# Mutating a nanobody against a DUF4806 domain protein

The target was a DUF4806 domain-containing protein from *Allacma fusca*, possibly a single domain of it. All structures and binding outcomes here came from computational prediction, not measurement.

Target sequence: MEHRPNAIMDVDADDIDFELLPFNNENDLRIFAEKLASDKALRYKTVQRFESFGGRKLSLQVGAILSDLLTDELAKTFSWLGQRGNANFSQLRLQKPIYAAAKRTAKEAGVVTQIQVKEAIENWLRHARDRIEAKKKKR

Starting nanobody: QVQLAESGGGLVQPGGSLRLSCSASGGWVILDDMGWYRQAPGKQRELVASIEMDESGATNYADSVKGRFTISRDNVEKRVYLEMNNLKPEDTAVYYCNAERSWIFYWGQGTQVTVSS

A model of the two together, with the target as the first chain:
Amino acid sequence: MEHRPNAIMDVDADDIDFELLPFNNENDLRIFAEKLASDKALRYKTVQRFESFGGRKLSLQVGAILSDLLTDELAKTFSWLGQRGNANFSQLRLQKPIYAAAKRTAKEAGVVTQIQVKEAIENWLRHARDRIEAKKKKR
Amino acid sequence: QVQLAESGGGLVQPGGSLRLSCSASGGWVILDDMGWYRQAPGKQRELVASIEMDESGATNYADSVKGRFTISRDNVEKRVYLEMNNLKPEDTAVYYCNAERSWIFYWGQGTQVTVSS
């Protein structure tokens, strides 16, 4: 039997901690992020969940994680530092668990840096409106 | 790299006691916390107890083990202990020593604890 955290996770079926995902409002996302700071069990489960998305490259994994975590409608209200009246994503400190998961996915295959994770998050946030518009056109 | 090694598992009768030990090498000073997780067959790995590695030494326990298990640390020998008293069949699991640094989790190899009459 697999004893590694990432091999047995089925977060949707058995884990009430993630039942509200994706978040569609800033307050619920902020509460989740604050709980992560104080709850080791939740931190473990969250990193395990984020790692399970995997991906051939960092930007794809980060995008999958973020799309699981928040809706595009919520994402468009954020920027990395809260520029132009947006909410400040970096203050949630969600880059920490994303970085931890990305490092586990990379293992021996390559180097993941905190700057690369930040840039992937920032790019994903910046294009939220484009993703919303693309969905309308495919209709 | 942080390396963790557990010892102290075994077979005990209900109501018995065991003491698990975990040695840590390659990073004791930089760890945020250490602790114990357990995984029973067919279940997810769950936190049992943790202890912060800062001056506070704050501890946290799963509700199912409060009052029966005690986590402690020895900064000189770089070890963490789990004293398990009044053991129950539902405590049967592989117990893993864990360390965390900046949300990166390090694991020992696991030690089996079996509580059976």

Residues are numbered sequentially along each chain, without an antibody numbering scheme.

The 117-residue nanobody sat against a helical face of the target. Its Asp33 (CDR1) and Glu100 (CDR3) formed salt bridges with target Lys40 and Arg43. Target Lys40 also hydrogen-bonded to CDR3 Asn98 and touched CDR2 Ser50 and framework Tyr37 and Leu47.

From CDR3, Trp103 lay against target Leu36, Arg43, Val47, Lys96 and Pro97, Ile104 against target Ala100, and Phe105 against target Arg43 and Tyr44. Framework Tyr37 and Trp107 also met that tyrosine.

Each mutation was made in the binder's baseline, the best design so far.

## 1. Trp103→Ile and Ile104→Tyr

This CDR3 variant was a far poorer predicted binder and was discarded. It could not be placed reliably on the target. Isoleucine may be too small to span the patch that Trp103 covered, or tyrosine too bulky beside target Ala100.

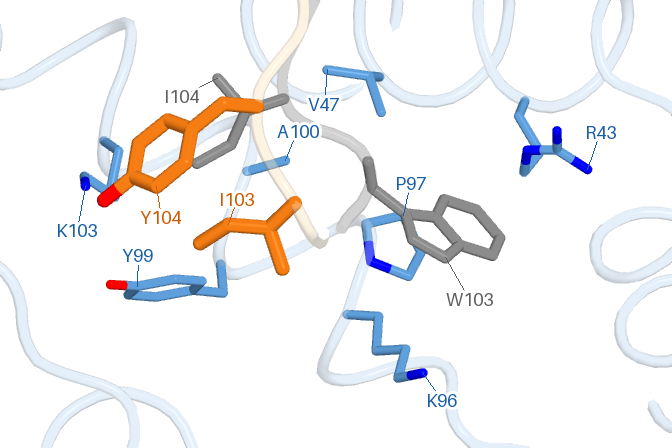
Trp103→Ile and Ile104→Tyr overlaid on the baseline pose near target Arg43, Lys96 and Ala100, with old side chains gray, new ones orange and target residues blue. Here and below, any dashes link polar atoms that lie close in one sampled model; a bond that most other predictions lack is treated as absent in the text.

## 2. Ser50→Pro and Phe105→Arg

These CDR2 and CDR3 mutations were predicted to destabilize the complex severely and were dropped. No dependable binding geometry emerged. Proline could distort the backbone beside target Lys40, while arginine would put positive charge where a neutral ring had met target Arg43.

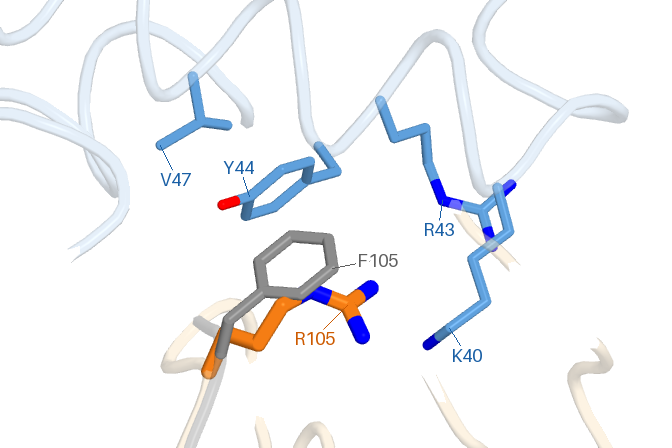
Phe105→Arg overlaid on the baseline pose, with target Lys40, Arg43, Tyr44 and Val47.

## 3. Glu52→Arg

Predicted binding was improved by this CDR2 charge reversal, which entered the baseline. Neither side chain touched the target consistently, so the contacts did not explain the gain.

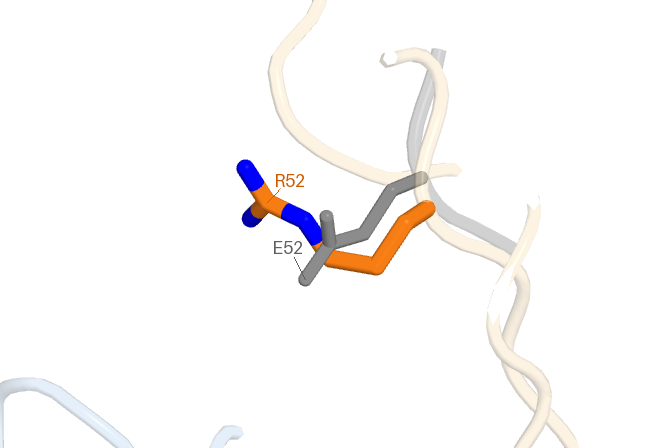
Glu52→Arg, with no target residue near enough to draw.

## 4. Asp33→Tyr and Trp103→Leu

The predicted effect of this CDR1 and CDR3 pair was strongly negative, so the baseline stood. The variant's position on the target was uncertain. Tyrosine could not replace Asp33's salt bridge to target Arg43, and leucine offered less surface than tryptophan to target Leu36, Lys96 and Pro97. Either loss could have been responsible.

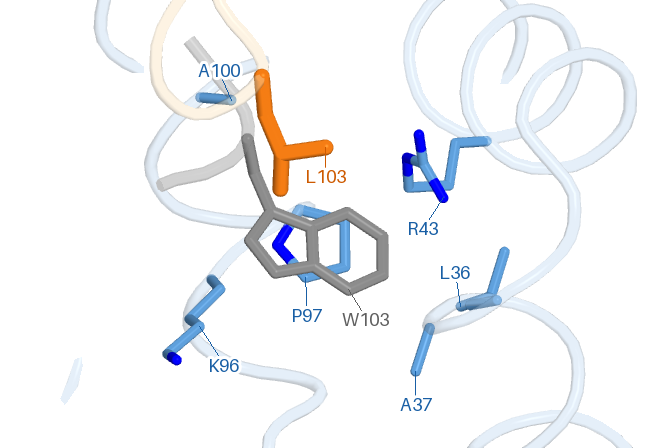
Trp103→Leu among target Leu36, Arg43, Lys96 and Pro97.

## 5. Asp33→Phe and Glu100→Lys

This variant was expected to be a much weaker binder and was not kept. It had no credible placement. The mutations stripped the acids from CDR1 and CDR3 opposite target Lys40 and Arg43 and added a positive charge, plausibly turning attraction into repulsion.

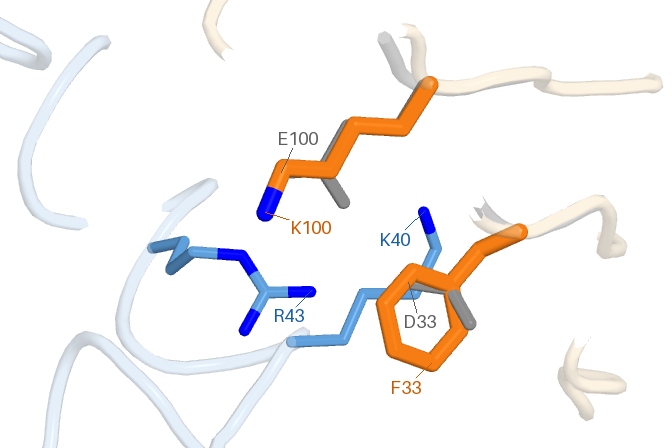
Asp33→Phe and Glu100→Lys overlaid on the baseline pose beside target Lys40 and Arg43.

## 6. Glu100→His and Phe105→Ile

Predicted binding was sharply reduced by these CDR3 mutations, and neither was retained. The arrangement of the complex was unresolved. Histidine, usually neutral, would not reproduce glutamate's salt bridges to target Lys40 and Arg43. Branched isoleucine would also lack the flat face that Phe105 presented to target Arg43 and Tyr44.

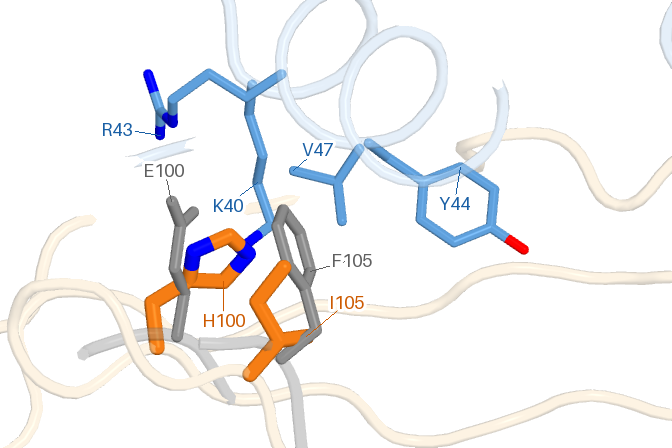
Glu100→His and Phe105→Ile overlaid on the baseline pose near target Lys40, Arg43 and Tyr44.

## 7. Ser102→Asn and Ile104→Asn

This CDR3 variant was a far better predicted binder and became the baseline. Ser102 had made no lasting contact, whereas the longer Asn102 hydrogen-bonded to target Lys96. Asn104 gave up isoleucine's contact with target Ala100 and only grazed target Lys103.

The nanobody also shifted. Its Trp103 and Phe105 gained contact with target Val47, and its Glu100 settled against target Arg43, while framework Arg45 left target Tyr44. Polar side chains may have suited this lysine-rich edge, but the credit could not be divided between the mutations.

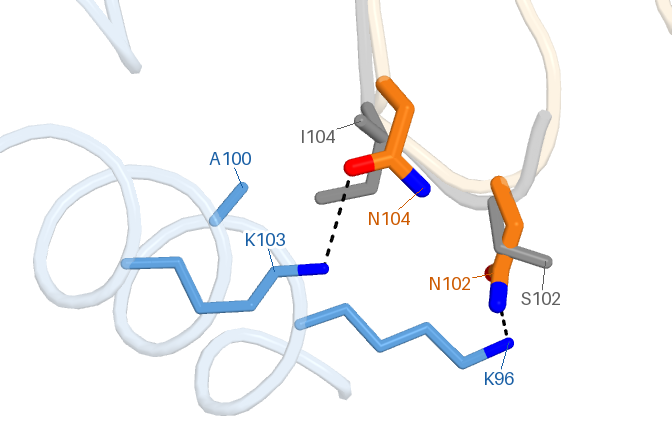
Ser102→Asn and Ile104→Asn with target Lys96, Ala100 and Lys103.

## 8. Asn102→Ser and Phe105→Leu

Together these CDR3 mutations were predicted to destabilize the complex greatly, and the baseline stayed. No trustworthy pose was found. Restoring serine presumably sacrificed the hydrogen bond to target Lys96, and leucine may have fitted target Arg43, Tyr44 and Val47 less well than an aromatic ring.

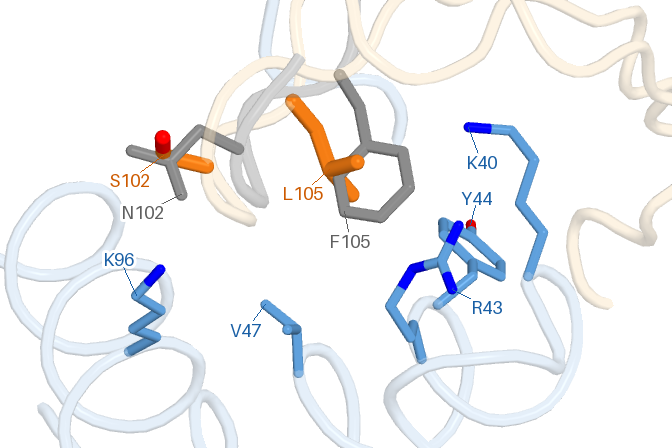
Asn102→Ser and Phe105→Leu near target Arg43, Tyr44, Val47 and Lys96.

## 9. Glu100→Trp and Phe105→Arg

A much weaker binder was expected from this CDR3 pair, which was set aside. Its contacts could not be assigned reliably. Losing the glutamate that paired with target Lys40 and Arg43, while adding an arginine nearby, probably worked against this positive surface. Tryptophan's bulk may also have interfered.

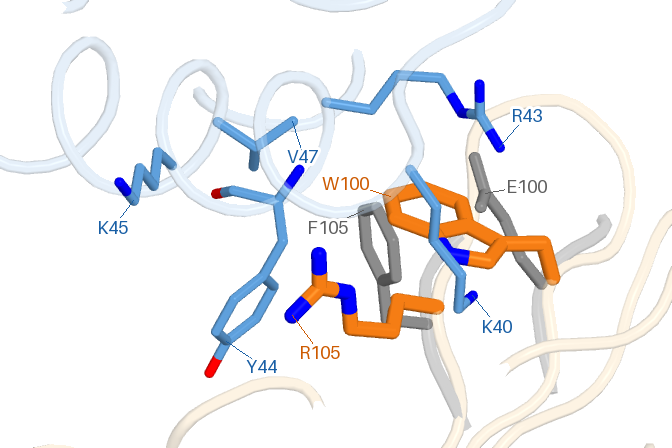
Glu100→Trp and Phe105→Arg overlaid on the baseline pose near target Lys40, Arg43 and Tyr44.

## 10. Asn98→Gln and Phe105→Tyr

The predicted effect was large and negative, and both CDR3 mutations were discarded. Although each was conservative, the variant had no well-defined pose. Glutamine's extra methylene may have misplaced the amide that hydrogen-bonded to target Lys40, or tyrosine's hydroxyl may have disturbed the ring's fit against target Arg43, Tyr44 and Val47.

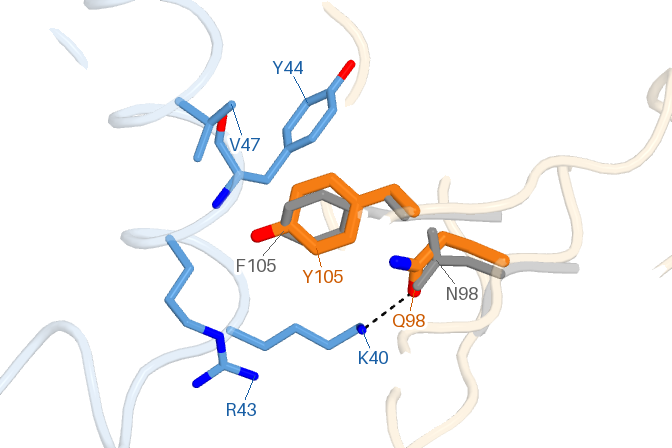
Asn98→Gln and Phe105→Tyr with target Lys40, Arg43, Tyr44 and Val47.

## 11. Val29→Arg and Asn104→Asp

These mutations were predicted to stabilize the complex, and both joined the baseline. In CDR3, Asp104 turned asparagine's glancing contact with target Lys103 into a salt bridge, adding charge with little change in shape. CDR1 position 29 had no persistent target contact before or after. The salt bridge was therefore the likelier cause, though it was not tested alone.

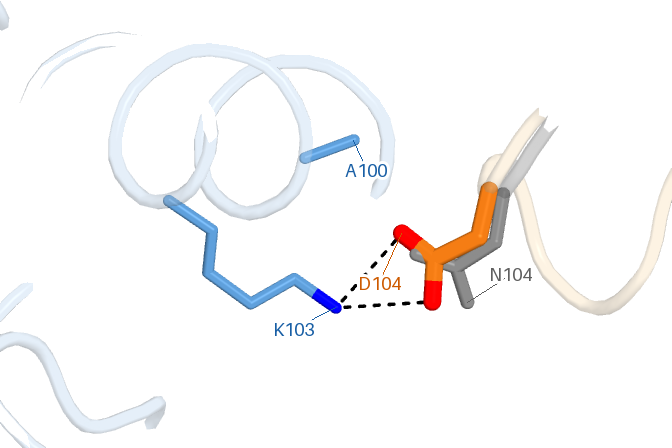
Asn104→Asp beside target Ala100 and Lys103.

## 12. Asp33→Gln

This single CDR1 mutation gave a far poorer predicted binder and was rejected. Gln33 still rested against target Lys40, but the salt bridge to target Arg43 was gone. Binder Arg52, by now close to that same arginine, no longer approached it, yet relief from this like-charge pairing evidently did not compensate. The result suggested that position 33 needed its negative charge as well as contact.

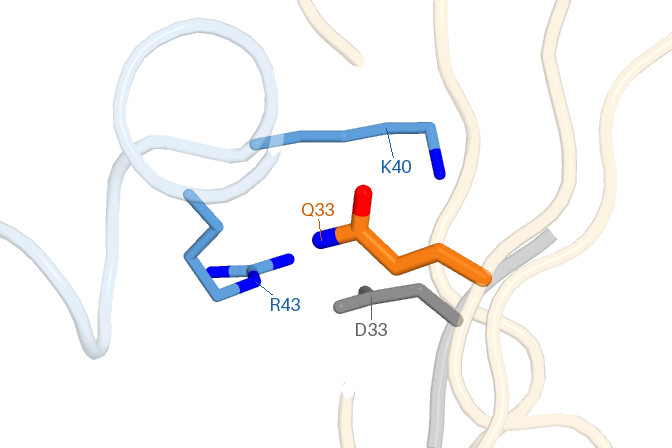
Asp33→Gln beside target Lys40 and Arg43.

## 13. Ile30→Leu and Trp103→Phe

Predicted binding was essentially unchanged, so the baseline was retained. Neither residue at CDR1 position 30 engaged the target steadily. In CDR3, Phe103 kept tryptophan's contacts with target Leu36, Arg43, Val47, Lys96 and Pro97, although binder Phe105 lost touch with target Val47. A smaller aromatic ring appeared sufficient here.

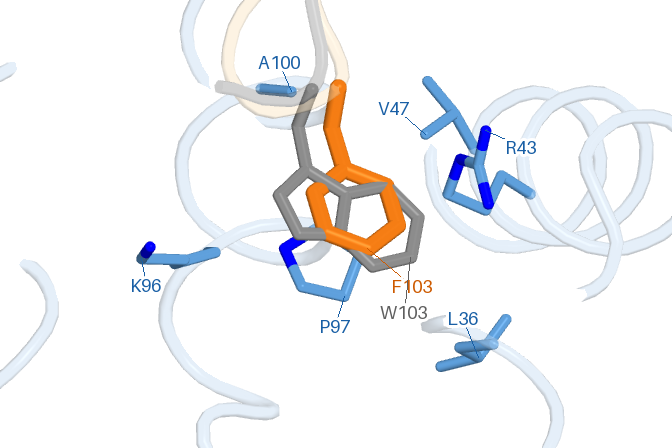
Trp103→Phe among target Leu36, Arg43, Val47, Lys96 and Pro97.

## 14. Asn102→Asp and Phe105→Tyr

Predicted binding was greatly reduced, and this CDR3 pair was not carried forward. Asp102 replaced the hydrogen bond to target Lys96 with a salt bridge. Tyr105 hydrogen-bonded to the backbone of target Lys40 and Tyr44 and still lay against Tyr44, but lost phenylalanine's contacts with target Arg43 and Val47. The nanobody shifted as well. The new polar bonds may not have repaid the lost packing and the cost of shedding water.

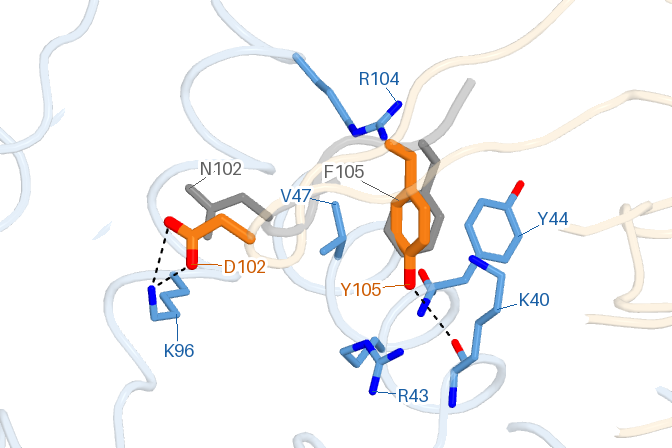
Asn102→Asp and Phe105→Tyr near target Lys40, Arg43, Tyr44, Val47 and Lys96.

## 15. Asn102→Val and Phe105→Trp

This CDR3 variant was expected to be a far weaker binder, leaving the baseline in place. Nonpolar Val102 lost the hydrogen bond to target Lys96 and found no steady partner. Trp105 kept the contacts with target Arg43, Tyr44 and Val47, but binder Glu100 no longer packed against target Arg43. The missing bond, crowding by the larger ring, or both could explain the decline.

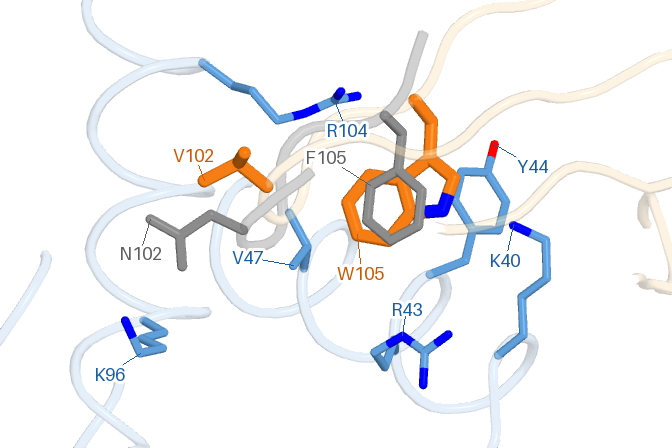
Asn102→Val and Phe105→Trp near target Arg43, Tyr44, Val47 and Lys96.

## The final design

Variant 11 was the best overall, carrying Val29→Arg, Glu52→Arg, Ser102→Asn and Ile104→Asp relative to the start. It was a far better predicted binder than the starting nanobody, with a confidently modelled interface.

Final nanobody: QVQLAESGGGLVQPGGSLRLSCSASGGWRILDDMGWYRQAPGKQRELVASIRMDESGATNYADSVKGRFTISRDNVEKRVYLEMNNLKPEDTAVYYCNAERNWDFYWGQGTQVTVSS

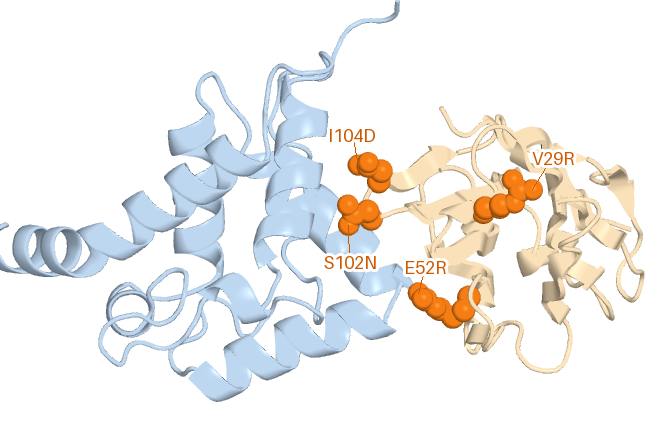
The final complex, with the target pale blue, the binder pale orange and side chains that differ from the start as orange spheres.

## What this target wants from a binder

The predictions favored acids at binder positions 33 and 100, facing target Lys40 and Arg43, with Asn98 hydrogen-bonding to that lysine. Along the neighbouring edge they favored Asn102 opposite target Lys96 and Asp104 opposite target Lys103. Arg52 also helped, for reasons the contacts did not reveal.

They favored aromatic packing too: tryptophan or phenylalanine at binder position 103 over the patch around target Leu36, Val47 and Pro97, and phenylalanine at 105 against target Arg43, Tyr44 and Val47. Binder Leu47, Ser50 and Trp107 provided supporting contacts.

The predictions argued against removing the acid at 33 or 100, placing an aliphatic side chain at 103, or replacing Phe105, even with another aromatic. Of these warnings, only the one for Asp33 rested on a single mutation; the others came from pairs and were less certain.